The starting design is a 90-residue minibinder that lays three helices against ribosome-binding factor A from candidate phyla bacteria.

Target sequence: MRIEKVNELISQELGRIIQEEIEFEPGVMATIMRTDTSETLENATVYISIFPEAKRGSAIGLLNEKIGDLQKLLNRRLFLRFVPKILFKIDDSVVFLSELDKTFDEIREK

Starting design: PPSDEELIELIKKELRPKLLILLDIIEGLKEILKYNDDEKQNKEFVLFIKNILVNKIYAEINSQFAVYDFSVSWEEQQKLVLEVAKEIKQ

Folding the sequences together gives this model.
Amino acid sequence: MRIEKVNELISQELGRIIQEEIEFEPGVMATIMRTDTSETLENATVYISIFPEAKRGSAIGLLNEKIGDLQKLLNRRLFLRFVPKILFKIDDSVVFLSELDKTFDEIREK
Amino acid sequence: PPSDEELIELIKKELRPKLLILLDIIEGLKEILKYNDDEKQNKEFVLFIKNILVNKIYAEINSQFAVYDFSVSWEEQQKLVLEVAKEIKQ
């Protein structure tokens, strides 16, 4: 249960930090979808969804360029004894979203 | 106090009306996007918004059920959303 709370805190606070500190190219939107913190609390993978798809590489590159600064700000905002080291990954929920679309299409046809 | 199984059933009951609202929002978005010529970008944007909305629904549900010291993993959230979506059939 502590892991799920840590995941929520990281997603919430890091999302605010990115919004305040990172300036993406015009028309680029990025949002944290979830955070997966290791059981040892040493590492946290932060999954990011980015629109449009063509800008995923540049947007994640900018986040990675700033990751040291983002980590420092996160450490200051989370009043935890030990804040996990963050890592960014692109969220790709394609399979789930495809299944949901199929199900919704079946609802509309009926 | 409710069992885990009872809490799962309550979560599914809360999901149903939220997923119906999600369905209506996405359909309305698709209608608006008909005026935009870039069909690939439209499809990407709809998926992006849908993903955000589903995660917002679960954030609300996890907050609502936090009083029971109960939450579901991200994988279980996806499973429950799919189960409820299938149950919405008339």

The binder's second helix crosses the target's strands, meeting M29, T31, M33 and F51. Its first and third helices flank the target helix that carries F96, L100, F104 and I107. All structures and binding effects described here are computed, and none is measured.

In each step, the swapped residues belong to the binder, and their partners belong to the target unless stated otherwise. The starting design is the running best until a variant outperforms it.

## Position 41

What does Q to E at position 41 do, where the glutamine lies against F51?

The swap is predicted to be harmless, and the running best stays. Glutamate keeps the contact, probably because it has nearly the same shape.

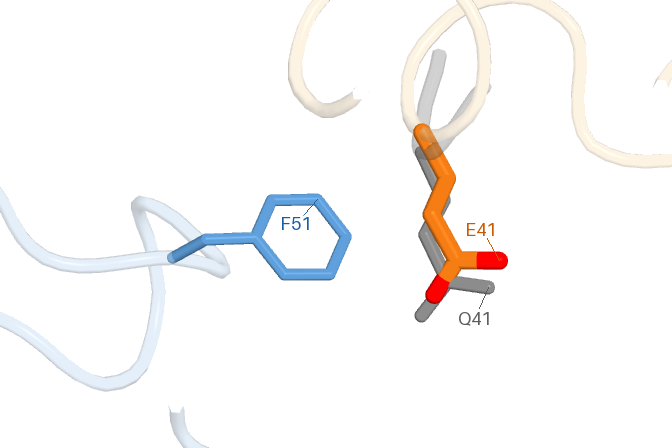
Q to E at position 41 beside F51, with the old side chain gray, the new one orange and target residues blue. In every panel, a dashed line is a polar contact in that particular model; the text goes by what most predictions agree on, which may be fewer bonds.

## Position 86

K86, on the third helix, only grazes T103. How does K to L at position 86 fare?

The predicted effect is neutral. Leucine settles against T103, but this added contact seems too minor to matter.

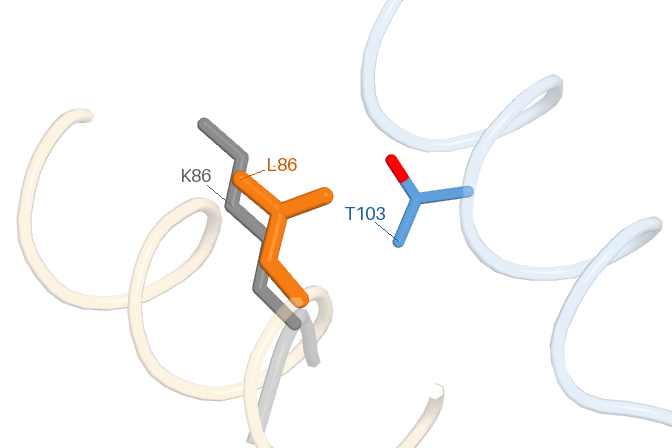
K to L at position 86, with T103.

## Position 51

The binder's N51 touches M33 and L97 and hydrogen-bonds to D91. What follows from N to H at position 51?

Predicted binding is about the same. Histidine preserves these interactions and adds contact with D91 and S93, while the binder's K50 leaves L100. Either polar side chain appears able to serve D91.

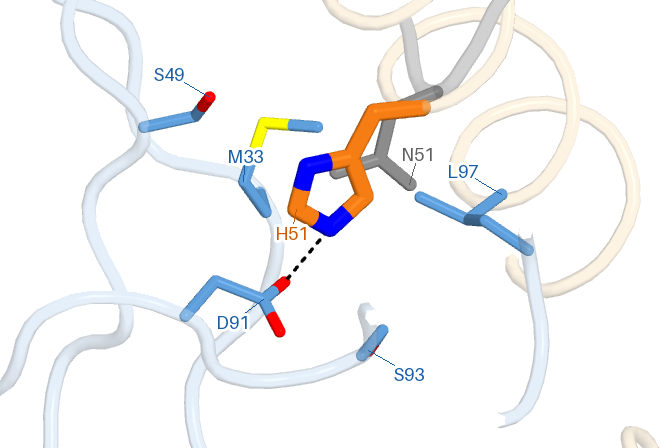
N to H at position 51, among M33, S49, D91, S93 and L97.

## Positions 45 and 52

On the second helix, F45 covers M29 and F51, and I52 meets T31. What comes of F to A at position 45 together with I to V at position 52?

The result is a predicted loss, and the pair is dropped. Valine still reaches T31, whereas alanine keeps F51 but loses M29. Thinner hydrophobic packing is a plausible cause, though this step cannot separate the swaps.

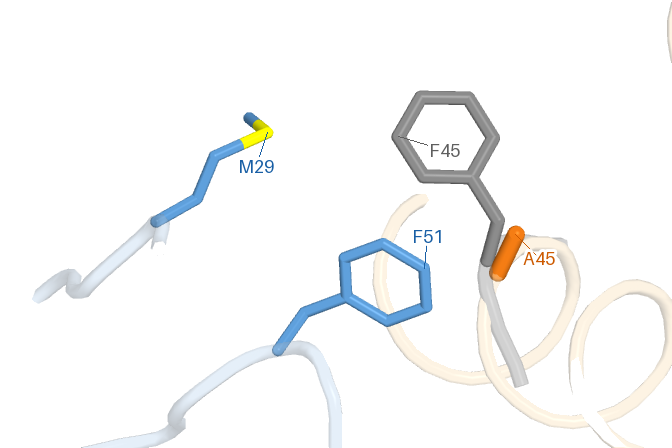
F to A at position 45, with M29 and F51.

## Position 58

Y58, on the second helix, has no lasting contact with the target. What is the effect of Y to F at position 58?

The swap is predicted to be advantageous, and this variant becomes the running best. Phenylalanine has no lasting contact either, so the contacts do not explain the gain.

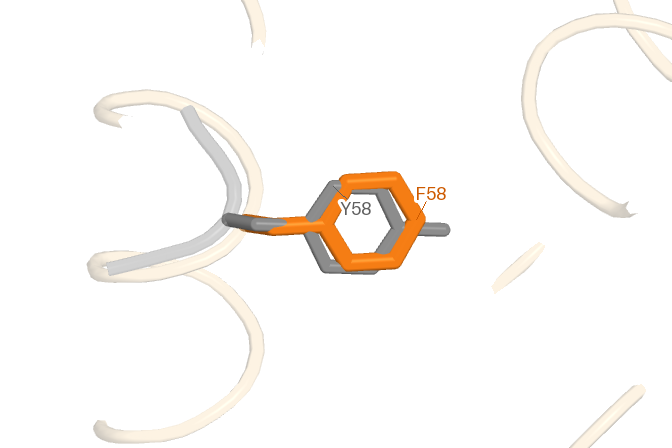
Y to F at position 58, with no target residue near enough to draw.

## Position 45

With F45 lying across M29 and F51, how does V to replace it, F to V at position 45, turn out?

The predicted effect is negative, so phenylalanine stays. Valine touches only F51, and the binder's Q41 loses its own contact with that ring. Both smaller residues tried here miss M29, suggesting that the position needs enough bulk to span both partners.

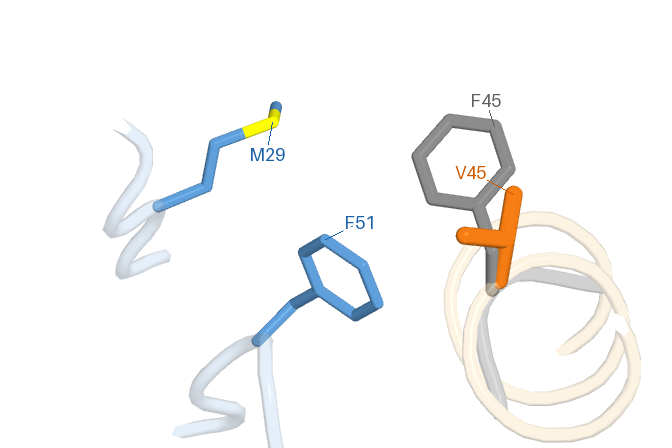
F to V at position 45, with M29 and F51.

## Position 43

K43, also on the second helix, has no steady partner. What does K to Q at position 43 bring?

It is predicted to be tolerated, without improving on the running best. Glutamine finds no partner either, so the charge here seems to matter little.

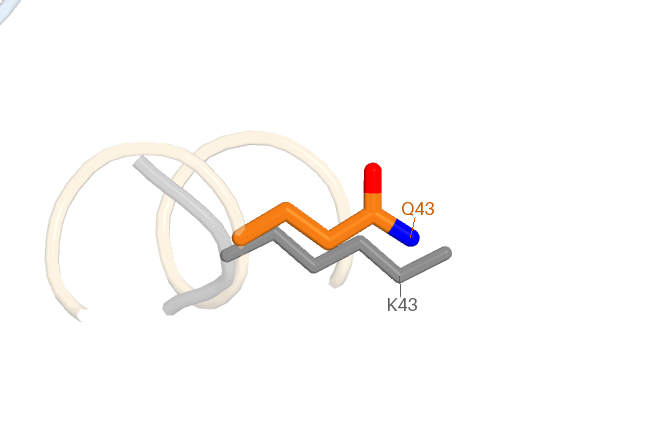
K to Q at position 43, with no target residue close enough to show.

## Position 27

E27, on the first helix, rests against R108. What happens with E to I at position 27?

There is no clear predicted gain or loss. Isoleucine also leans on R108, so an acid is apparently not essential here.

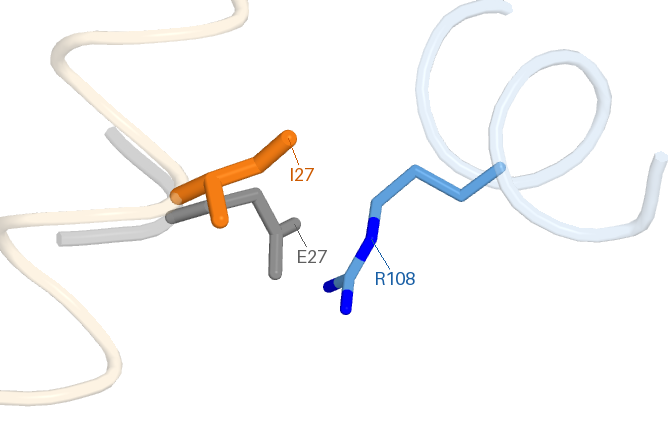
E to I at position 27, with R108.

## Position 44

E44 touches F51 and E53 and hydrogen-bonds to the backbone of E53, despite their like charges. How does E to F at position 44 fare?

The swap is predicted to be severely damaging and is discarded. No reliable pose emerges, so its contacts are unknown. Phenylalanine cannot make the side-chain hydrogen bond, and its ring may be too bulky for the site.

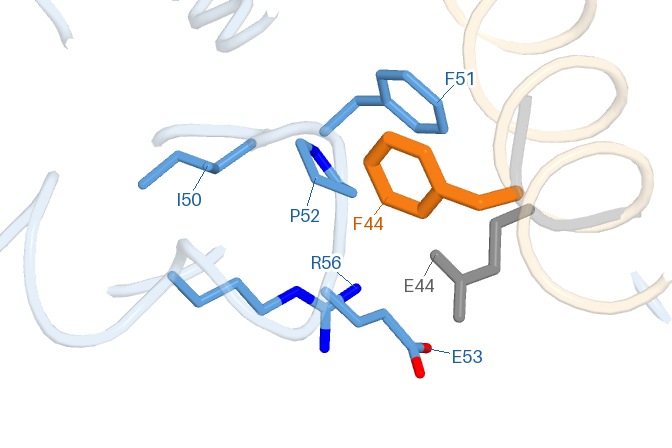
E to F at position 44, laid onto the earlier design's pose near I50, F51, P52, E53 and R56.

## Positions 27 and 86

E27 sits against R108, and K86 brushes T103. What results from E to D at position 27 plus K to E at position 86?

The pair brings a predicted gain, and both swaps enter the running best. D27 forms a salt bridge with R108, while E86 lies near the like-charged E106. Elsewhere, the binder's K50 picks up F104 and its K89 picks up T103. These interactions may help, but neither swap is tested alone, so neither can take the credit.

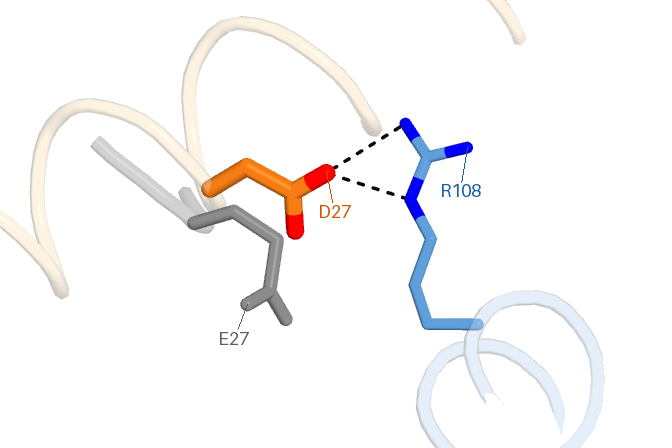
E to D at position 27, with R108.

## Arginine at position 50

K50, on the second helix, lies against L100 and F104 and forms a salt bridge with D101. What does K to R at position 50 do?

It is predicted to be harmful, and lysine stays. Arginine keeps those interactions and adds packing against D101. The backbone of the binder's L23 also hydrogen-bonds to R108, and its A85 meets F104. The extra contacts do not account for a loss, but a bulkier charged group may sit poorly beside the hydrophobic L100 and F104.

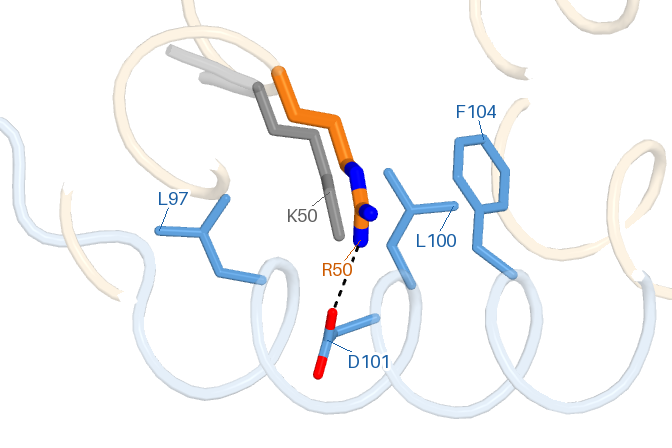
K to R at position 50, among L97, L100, D101 and F104.

## Methionine at position 50

What about K to M at position 50, replacing that same lysine between L100, F104 and D101?

The predicted effect is strongly positive, making this the running best. Methionine gives up the salt bridge and fits against L97, L100, D101 and F104. The binder's I26 now reaches F104, and its K30 pairs with D101. A neutral side chain probably avoids the cost of burying a charge in this largely hydrophobic patch, while K30 satisfies the acid.

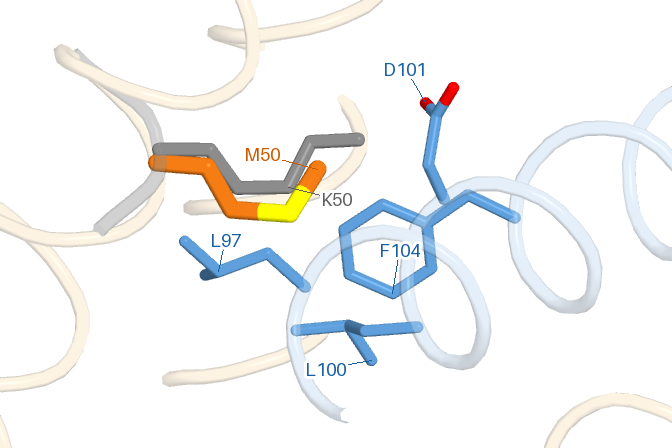
K to M at position 50, among L97, L100, D101 and F104.

## Position 60

E60, on the second helix, makes no steady target contact. What follows from E to Q at position 60?

The predicted effect is neutral. Glutamine likewise has no partner, and a new hydrogen bond between the backbone of the binder's K89 and the target's K110 brings no evident benefit.

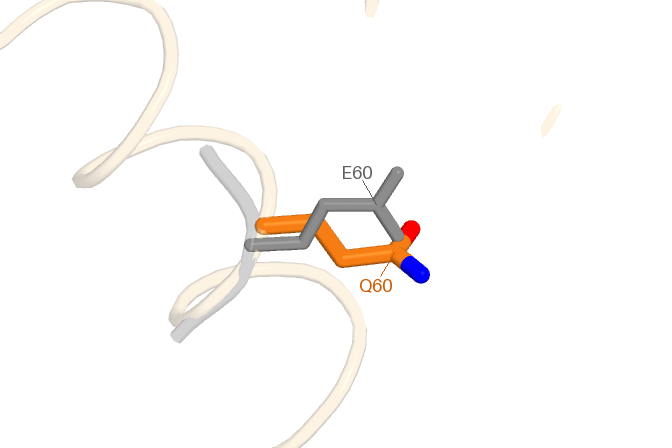
E to Q at position 60, with no target residue within drawing range.

## Positions 48 and 69

F48 nestles among M29, T31, S49, I50 and F51, while D69, in a loop, forms a salt bridge with R2. How do F to Y at position 48 and D to E at position 69 fare together?

They are predicted to be tolerated, but are not carried forward. Tyrosine keeps most of the ring's contacts and hydrogen-bonds to T31, while E69 loses R2. The effects may cancel, or both may be small.

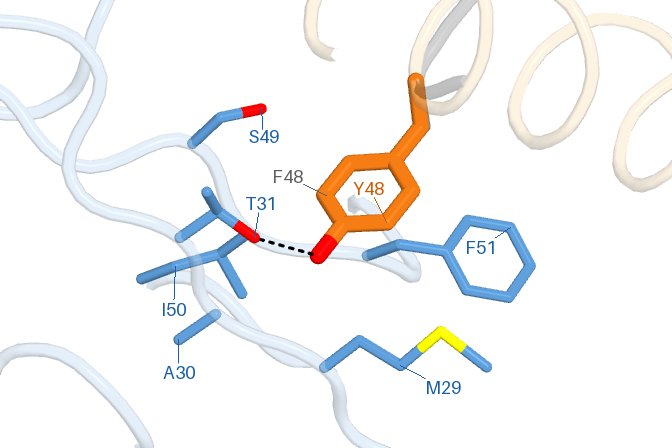
F to Y at position 48, among M29, A30, T31, S49, I50 and F51.

## Position 24

D24, on the first helix, forms a salt bridge with R108. What comes of D to N at position 24?

The swap is predicted to be harmless, and the running best stands. Asparagine hydrogen-bonds to R108, which may suffice with the binder's D27 still supplying a negative charge nearby.

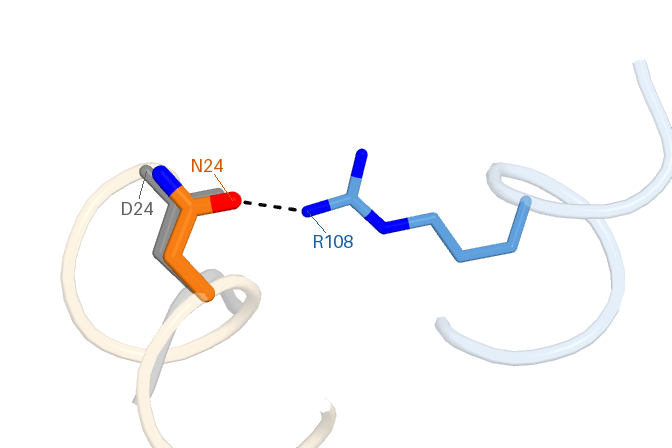
D to N at position 24, with R108.

## Position 88

I88, near the end of the third helix, touches I107. What does I to Y at position 88 change?

Predicted binding holds level. Tyrosine keeps I107, while the binder's K89 loses it. This edge of the interface seems to have room for a ring without rewarding it.

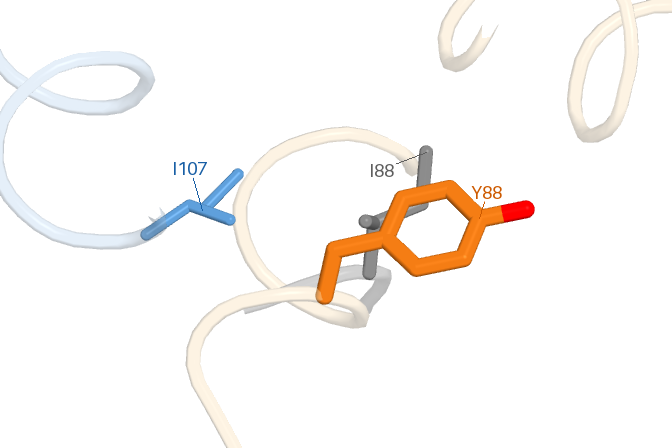
I to Y at position 88, with I107.

## Glutamine at position 50

M50 contacts L97, L100, D101 and F104. What is the effect of M to Q at position 50?

It is predicted to be tolerated, and methionine remains in the running best. Glutamine touches L97 and L100 and hydrogen-bonds to the backbone of L97. The binder's I26 loses F104, and the backbone of its K89 bonds to K110. Since methionine and glutamine fare alike, shedding the positive charge probably matters more here than being hydrophobic.

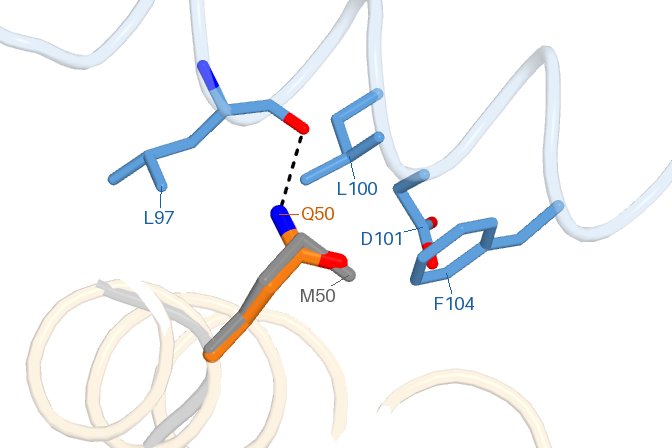
M to Q at position 50, among L97, L100, D101 and F104.

## Positions 41 and 78

Q41 lies against F51, and Q78, on the third helix, against F96. What happens with Q to E at position 41 and Q to K at position 78?

The combined predicted effect is neutral, and neither swap is kept. Both new side chains hold the same rings, probably through their carbon stems. The binder's K43 gains a salt bridge with D101, while its I26 slips off F104.

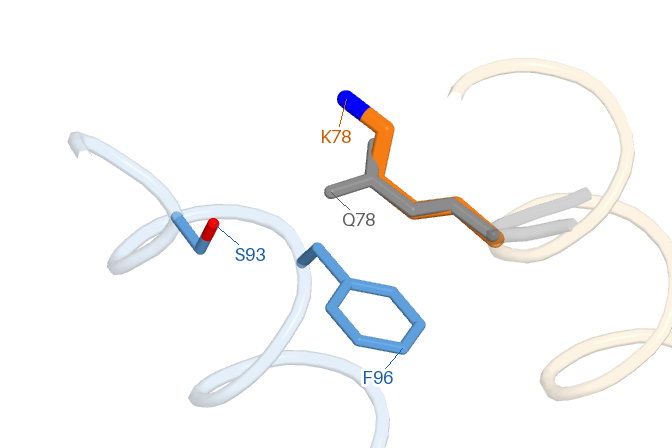
Q to K at position 78, with S93 and F96.

## Position 85

A85, on the third helix, lightly touches L100, T103, F104 and I107. How does A to D at position 85 fare?

The result is a large predicted loss, and alanine stays. The binder shifts, with aspartate contacting L97 and S98 and hydrogen-bonding to S98. The binder's L22 and L23 lose F104, and L23 also loses I107. New contacts from its K30, K43 and M50 fail to compensate. The original hydrophobic slot probably cannot accept a larger, charged group.

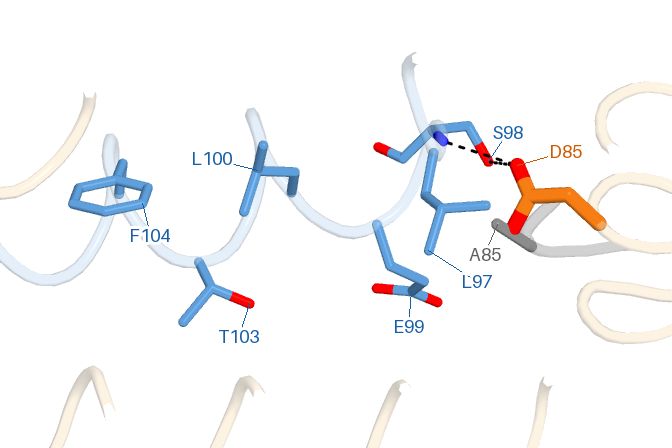
A to D at position 85, with L97, S98, E99, L100, T103 and F104.

## What the target wants

The best design overall carries E to D at position 27, K to M at position 50, Y to F at position 58 and K to E at position 86. It shows a large predicted gain over the start, with a confidently modelled interface.

Final design: PPSDEELIELIKKELRPKLLILLDIIDGLKEILKYNDDEKQNKEFVLFIMNILVNKIFAEINSQFAVYDFSVSWEEQQKLVLEVAEEIKQ

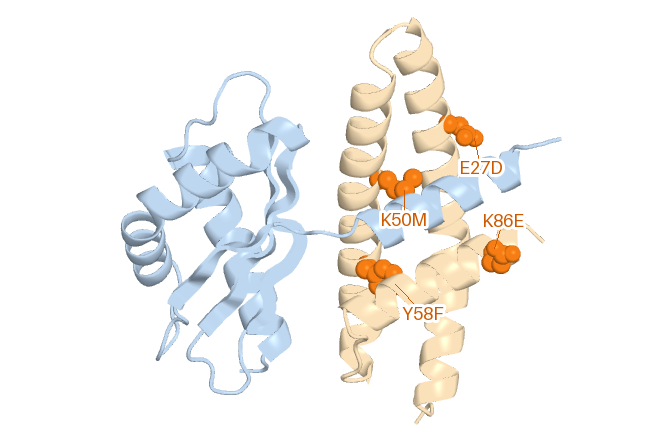
The final complex, with the target pale blue, the binder pale orange and side chains that differ from the start as orange spheres.

On the target's strands, the predictions favor a large hydrophobic residue at binder position 45, spanning M29 and F51, with an aromatic ring at 48. They favor keeping the hydrogen bond from the binder's E44 to the backbone of E53, and accept asparagine or histidine at 51, facing D91.

Along the target's helix, they favor a neutral side chain such as methionine or glutamine at binder position 50, and a small nonpolar one at 85. The binder's L22, L23, I26, V54, V81 and L82 cover the hydrophobic face running from F96 to I107, though none is varied here. At the rim, its D24 and D27 pair with R108, and its K30 with D101 and D105, although the acids at 24 and 27 each appear replaceable. Phenylalanine is favored over tyrosine at 58 for reasons the contacts do not reveal.

The predictions argue against shrinking position 45, placing phenylalanine at 44, putting a positive charge at 50 or introducing an acid at 85.